# A nanobody against a Cohnella DUF421 protein

The starting design is a nanobody that lies along a strand of its target, a DUF421 domain-containing protein from Cohnella, and reaches across the neighbouring surface with its CDR3 loop. All structures and binding effects described here are predictions drawn from computer-built interfaces, and none has been measured.

Target sequence, possibly a single domain of the protein: MDQTLSAKIRFAPLPYVLIMDGEVRDDNLDKLGRNRFWLRSQLRQRGIRSFKSVYYCSIDRRGKLYIAR

Starting nanobody: DVQLVESGGGLVQPGGSLRLSCAASGRTFSTDAMGWFRQAPGKEREFVVAILPNGKTLDAVSLEGRFTISRDNAKNTVYLQINSLRPEDTAVYYCASSPTRGLPGLHLPEVYDYWGQGTLVTVSS

Predicted complex (target, then binder):
Amino acid sequence: MDQTLSAKIRFAPLPYVLIMDGEVRDDNLDKLGRNRFWLRSQLRQRGIRSFKSVYYCSIDRRGKLYIAR
Amino acid sequence: DVQLVESGGGLVQPGGSLRLSCAASGRTFSTDAMGWFRQAPGKEREFVVAILPNGKTLDAVSLEGRFTISRDNAKNTVYLQINSLRPEDTAVYYCASSPTRGLPGLHLPEVYDYWGQGTLVTVSS
């Protein structure tokens, strides 16, 4: 990764996308050491029972989840 | 250029509801992503909810769906409906605008170019 002081103005890392257009990003879950069972548990706490109903889901570096339906 | 002015804050009782408004001027914001953030004393500014030009909304799972954003492009105004208010919702609420952002990163304050001055919501204990 090439980093200069000037190039670091875009330094805030984007969140890992976990669901896009109803499709789970298993590759990103694996990078986080997580799986679909964990993700389903998190979404169920918001009353979301199907990945297909989620347009977008992401997780930030603090572990906070964000959703768009 | 863009001026964002929040209003509607005040003192409310727990369990109550409140609607905040964010009146925008200086440019059409209908093509912007609009967001609400909040900051309690001594804490970092926290993402609450955002709305994209296409009407999709992004929210934080931890806030349990108690915060609903809407926009009225004819009035150049964005709203935040807060339901089931709790003492921990006490904060200054800020409206913000990002002319360039889609969903990735909208929870980050750094992607918003324009900010209001804030409106205080106090939930009595």

Residues are numbered sequentially along each chain, without an antibody numbering scheme. The binder's Asp59 and Val61 make backbone hydrogen bonds with the target's Ile67 and Leu65, while binder Phe47, Leu58 and Ala60 gather around target Tyr66. Salt bridges join binder Asp59 to target Arg46 and binder Glu46 to target Lys64. From CDR3, Leu103 rests on the target's Tyr55, Tyr56 and Ala68, and His107 on its Pro15, Asp60 and Tyr66.

Each step edits the binder and compares the result with the parent sequence, the best design up to that point.

## CDR3 and CDR1

The first step sets Gly105Ala against the parent sequence, and predicted binding is equivalent. Glycine only grazes the target's Leu14 and Pro15, and alanine only grazes Leu14. The added methyl group finds little to bury itself against, and Gly105 stays.

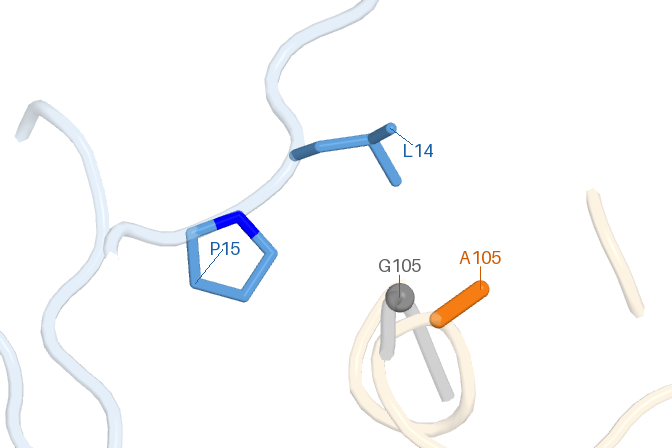
Gly105Ala beside target Leu14 and Pro15, with the old side chain in gray, the new one in orange and target residues in blue. Throughout, dashed lines are the polar contacts of just the one model drawn; the text goes by what most predictions agree on, which may be fewer bonds.

In modelled binding, the Asp32Asn variant is improved. Neither residue at this CDR1 position makes lasting contact with the target, and elsewhere binder Val61 stops packing against target Arg46, so the contacts do not explain the gain. Removing a negative charge may act indirectly on the binder's loops. Asn32 joins the parent sequence.

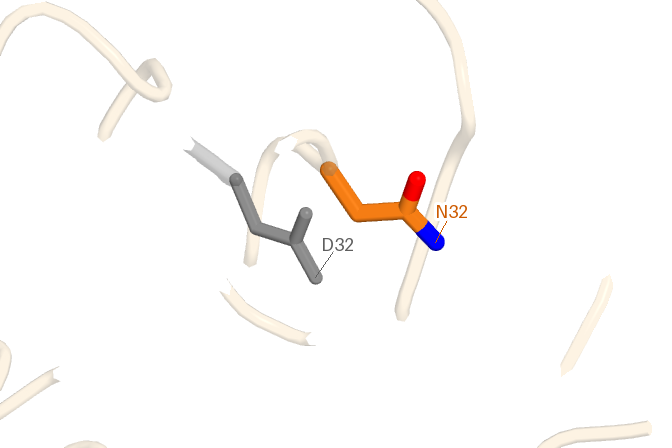
Asp32Asn, with no target residue near enough to be drawn.

With His107Met, interaction with the target is expected to be essentially unaffected. Methionine lies against the target's Pro15 and Tyr66, just as histidine does in the parent sequence. This suggests that covering those rings matters more than histidine's particular chemistry. His107 is retained.

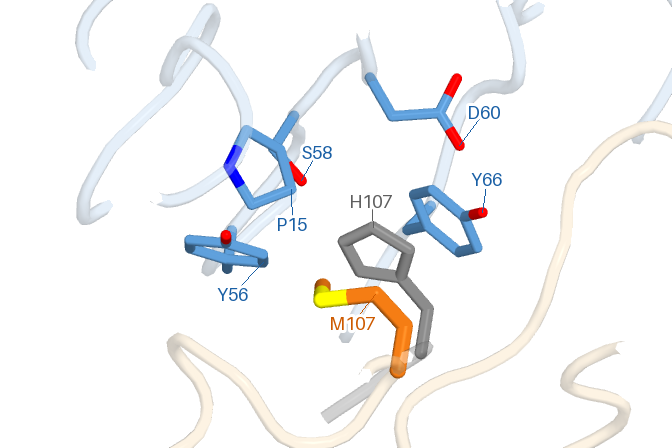
His107Met among target Pro15, Tyr56, Asp60 and Tyr66.

For the variant combining Leu103Trp and Gly105Thr, predicted affinity declines. Leucine's packing on target Tyr55, Tyr56 and Ala68 disappears, and tryptophan finds no stable contact to replace it. Threonine merely brushes target Leu14. The large indole probably fits poorly in leucine's place, although the paired edits cannot be separated here. Neither is kept.

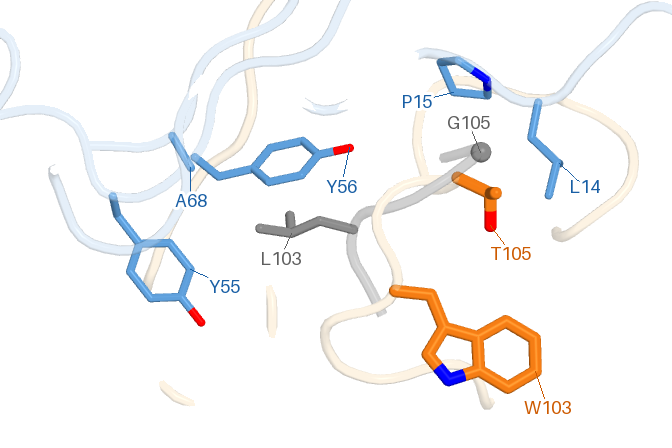
Leu103Trp and Gly105Thr with target Leu14, Pro15, Tyr55, Tyr56 and Ala68.

The computed effect of Leu103Asn on target engagement is a large reduction. Asparagine is close to leucine in size but polar, and it makes no sustained contact with the tyrosine patch. The binder shifts: its Val61 meets target Arg46 and its Pro104 meets target Tyr56, but its Asp59 loses the salt bridge to Arg46. Leu103 appears to anchor the whole pose, and it remains.

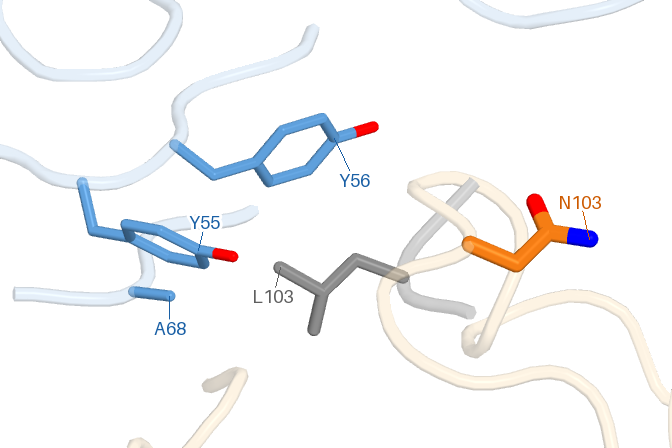
Leu103Asn at target Tyr55, Tyr56 and Ala68.

## The target's strands and N-terminal helix

With Lys56Ile and Pro104Leu together, the modelled bond with the target is stronger than in the parent sequence. In CDR2, isoleucine keeps lysine's contact with target Tyr55 but gives up the contact with Ala68 and the hydrogen bond to the Arg69 backbone. In CDR3, proline only skims target Leu14 and Tyr56, whereas leucine settles against Leu14 and Pro15. Binder Val111 also comes to rest on Leu5 of the target's N-terminal helix.

The added nonpolar burial is a plausible source of the gain, but neither edit is tested alone. Both enter the parent sequence.

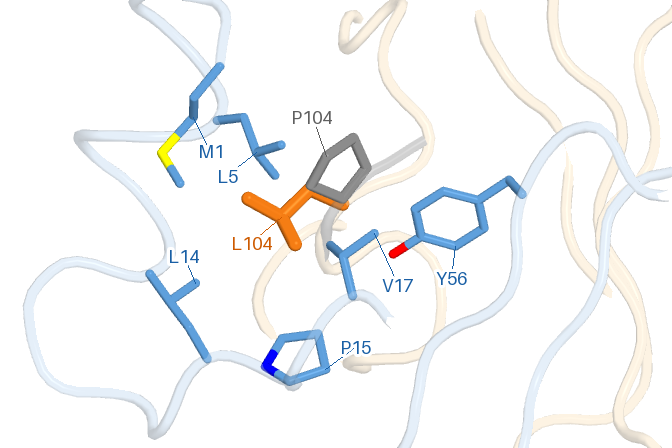
Pro104Leu near target Leu5, Leu14, Pro15, Val17 and Tyr56.

Leu108Glu with Val111Met, set against this new parent sequence, gives equivalent predicted binding. Leu108 lies only loosely against target Ile9, Ala12 and Pro13, and glutamate makes no steady contact. Methionine loses valine's packing on target Leu5. Since both losses are tolerated, this edge of the interface seems to contribute little. The edits are set aside.

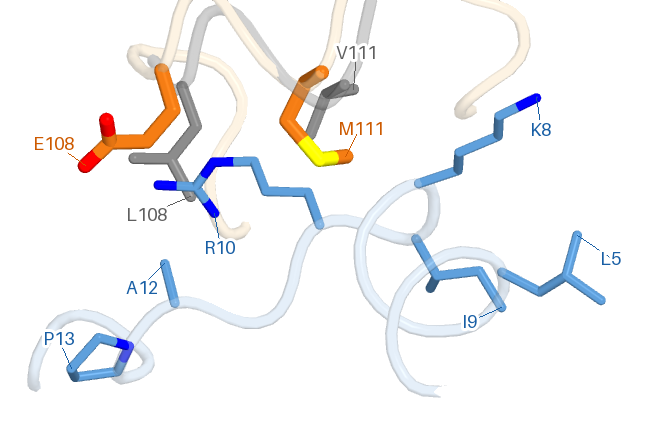
Leu108Glu and Val111Met beside target Leu5, Lys8, Ile9, Ala12 and Pro13.

Binding of the Asp59Phe variant is predicted to be impaired. The backbone hydrogen bond with target Ile67 survives, and the new ring packs against that residue, but the salt bridge to target Arg46 is gone. Nonpolar contact apparently does not make up for the lost charge pair, so Asp59 stays.

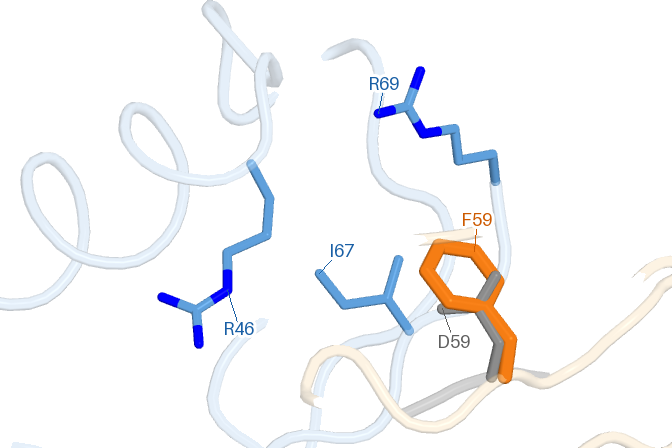
Asp59Phe with target Arg46, Ile67 and Arg69.

Under Gly105Tyr, the modelled interaction is largely unaffected. Where glycine hardly reaches target Pro15 and Tyr56, tyrosine lies against Ile9 and Leu14, and binder Val61 regains its contact with target Arg46. There is room for a ring here, yet the extra contact brings no clear advantage. The parent sequence keeps glycine.

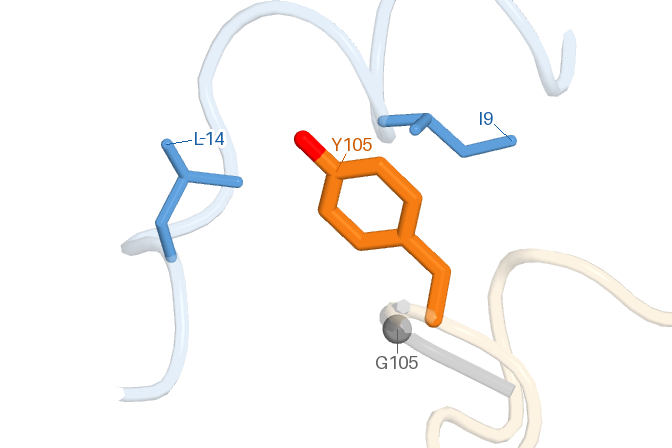
Gly105Tyr beside target Ile9 and Leu14.

## Around target Tyr66 and the edges of the site

For Leu58Ile combined with His107Asp, predicted affinity falls sharply. The variant cannot be placed on the target with confidence, so its contacts are unknown. In the parent sequence, Leu58 packs on target Tyr56, Tyr66 and Ile67, and His107 on Pro15 and Tyr66.

Isoleucine branches closer to the backbone and may fit this strand surface badly. Aspartate would bring a negative charge against nonpolar rings and near the target's Asp60. Either edit, or both, could be responsible, and neither is carried forward.

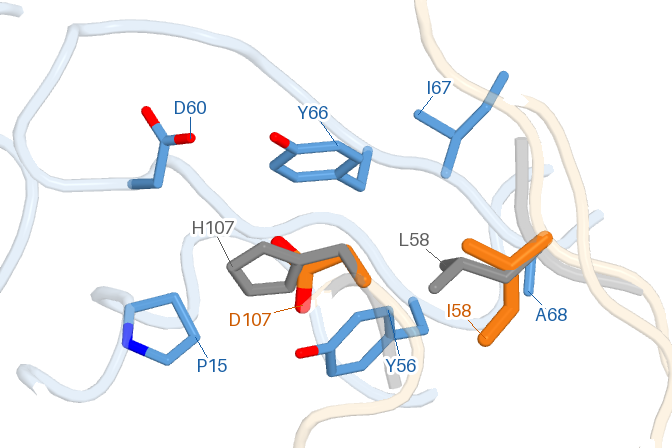
Leu58Ile and His107Asp, laid onto the earlier design's pose, with target Pro15, Tyr56, Asp60, Tyr66 and Ile67.

Leu108Ile leaves computed target engagement comparable to that of the parent sequence. Leucine's glancing approach to target Ile9, Ala12 and Pro13 gives way to firmer packing on Ile9. As with the earlier glutamate, the side chain at this position seems to matter little. Leu108 remains.

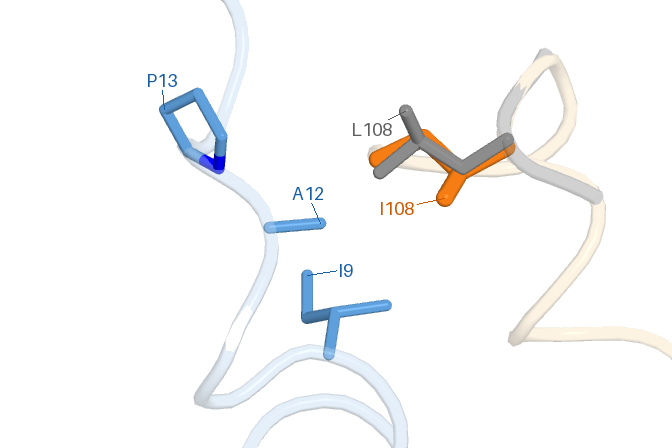
Leu108Ile near target Ile9, Ala12 and Pro13.

In the variant with Thr57Trp and Asp59Trp, the predicted bond is weaker than in the parent sequence. Position 57 only brushes target Ile67, Ala68 and Arg69, whichever residue it holds. Trp59 packs on those residues and preserves the backbone hydrogen bond with Ile67, while binder Val61 again reaches target Arg46. The salt bridge to Arg46 is lost, however, as it is with Asp59Phe. That shared loss is the likeliest cause, though a cost from Trp57 cannot be excluded. Both edits are dropped.

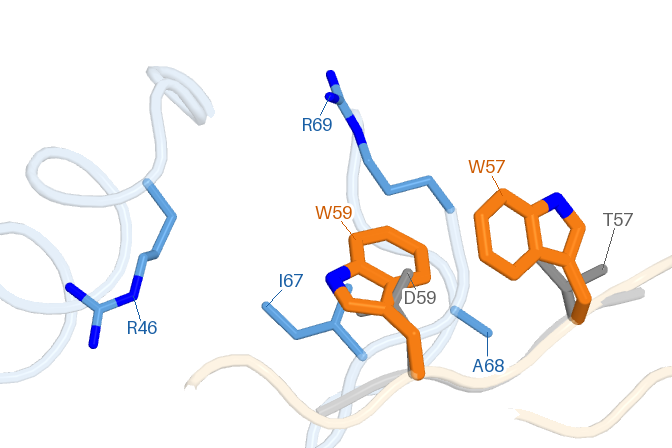
Thr57Trp and Asp59Trp with target Arg46, Ile67, Ala68 and Arg69.

## The target's tyrosine pair and N-terminal segment

Compared with the parent sequence, Leu103Tyr with Val111Ile gives much weaker predicted binding. Tyrosine keeps leucine's contact with target Tyr56 and reaches Met20, but leaves Tyr55 and Ala68. Isoleucine keeps valine's contact with target Leu5 and adds Lys8. The disturbed packing at position 103 is the more likely cause, although this step alone cannot show it. The parent sequence stands.

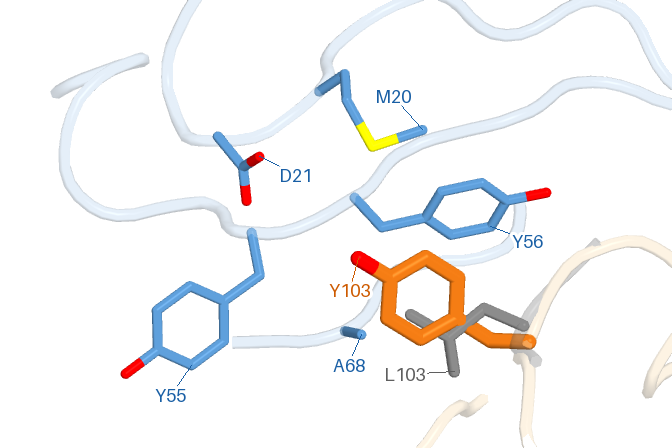
Leu103Tyr among target Met20, Tyr55, Tyr56 and Ala68.

Modelled binding is essentially unchanged by Leu104Val with Gly105Phe. The shorter valine keeps target Pro15 and trades Leu14 for Tyr56. Phenylalanine covers Leu14 and Ile9, which glycine does not, and binder Val111 also reaches target Ile9. Neighbouring nonpolar residues may be able to share the work of covering this surface. With no clear gain, neither edit is adopted.

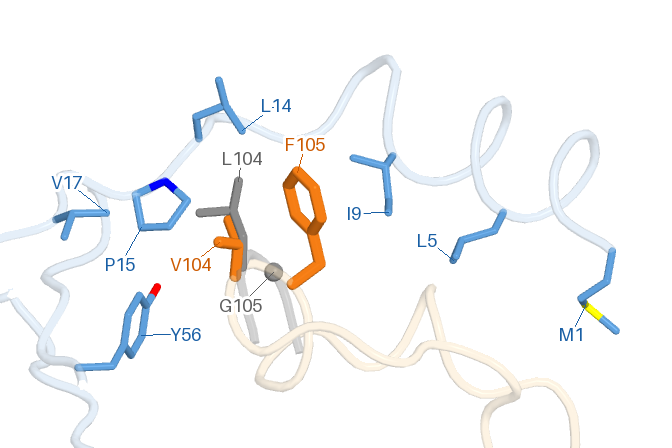
Leu104Val and Gly105Phe with target Ile9, Leu14, Pro15 and Tyr56.

With Ile56Arg, interaction with the target is predicted to be about the same. Arginine packs on target Tyr55, as isoleucine does, and restores the Ala68 contact and Arg69 backbone hydrogen bond seen with the original lysine. The position thus accepts nonpolar or basic side chains, which hints that the earlier paired gain owes more to Pro104Leu. Ile56 is kept.

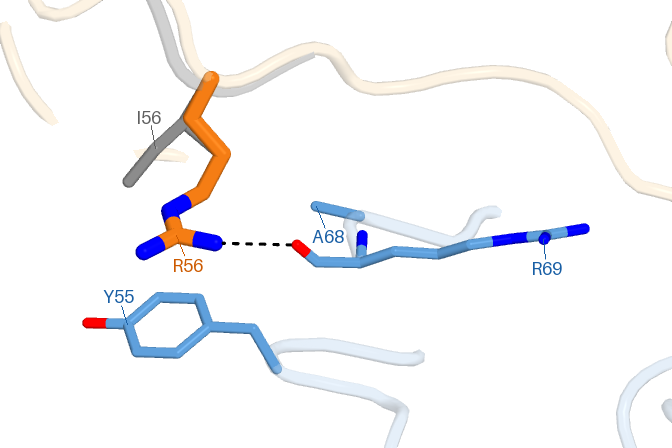
Ile56Arg with target Tyr55, Ala68 and Arg69.

For Leu103Tyr alone, computed affinity declines steeply. This edit is therefore enough to produce a large loss without Val111Ile. Here tyrosine retains leucine's contacts with target Tyr55, Tyr56 and Ala68, adds Met20 and forms a hydrogen bond to the Tyr55 backbone, so the contacts do not account for the result. Taken with tryptophan and asparagine, it suggests a site that suits leucine's combination of modest size and nonpolar character. Leu103 stays.

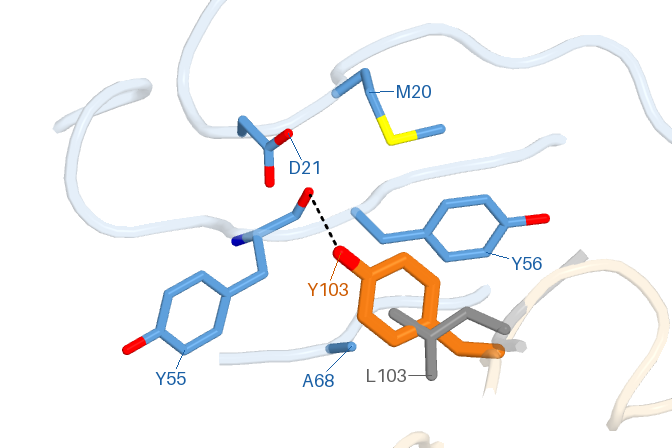
Leu103Tyr with target Met20, Asp21, Tyr55, Tyr56 and Ala68.

Arg101Gln has a negligible predicted effect on target engagement. The backbone of Arg101 forms a hydrogen bond to target Asp2, whereas glutamine holds no steady contact. That bond, close to the end of the target chain, appears dispensable, as does the positive charge. The edit is not taken up.

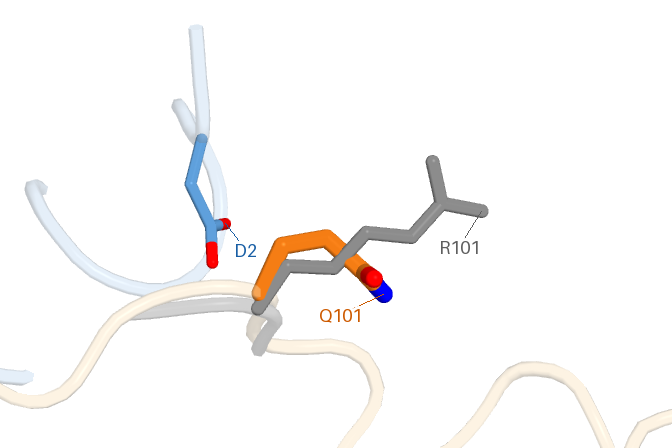
Arg101Gln near target Asp2.

## The interface as a whole

The best design overall carries Asp32Asn, Lys56Ile and Pro104Leu, and is predicted to bind far better than the starting nanobody.

Final nanobody: DVQLVESGGGLVQPGGSLRLSCAASGRTFSTNAMGWFRQAPGKEREFVVAILPNGITLDAVSLEGRFTISRDNAKNTVYLQINSLRPEDTAVYYCASSPTRGLLGLHLPEVYDYWGQGTLVTVSS

Its confidently modelled interface preserves the backbone pairing with the target strand and extends along the target's N-terminal segment. There, binder Thr100 and Arg101 form hydrogen bonds to target Asp2, and binder Pro99 and Asp113 meet target Lys8 through packing and a salt bridge, respectively. Another salt bridge links binder Glu44 to target Arg62.

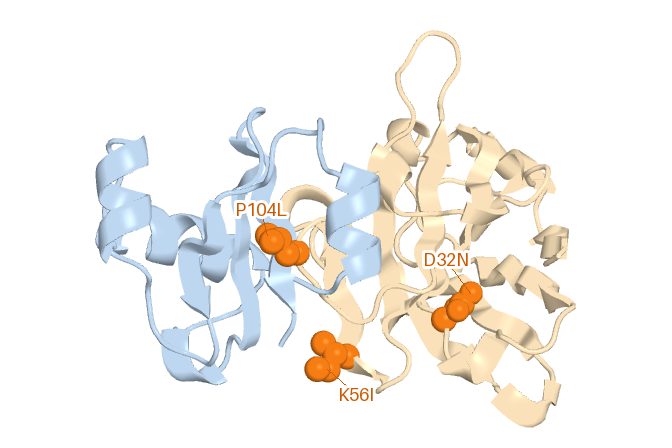
The final complex, with the target in pale blue, the binder in pale orange and side chains that differ from the start as orange spheres.

The predictions favor a binder that pairs its backbone with target Leu65 and Ile67, places leucine at position 103 against target Tyr55, Tyr56 and Ala68, and offers aspartate at 59 to target Arg46. Around target Tyr66, they support keeping Leu58, with histidine or methionine at 107. They also favor nonpolar cover for target Leu14 and Pro15, supplied here by Leu104, and asparagine over aspartate at binder position 32, for reasons the contacts leave open. Binder positions 56, 101, 105, 108 and 111 appear more tolerant.

The changes to avoid, on these predictions, are aromatic or polar replacements for Leu103, aromatic replacements for Asp59, and the combination of Ile58 with Asp107. Additional contacts do not by themselves improve modelled binding, and they fail to compensate when a well-fitted leucine or the charge partner of target Arg46 is lost.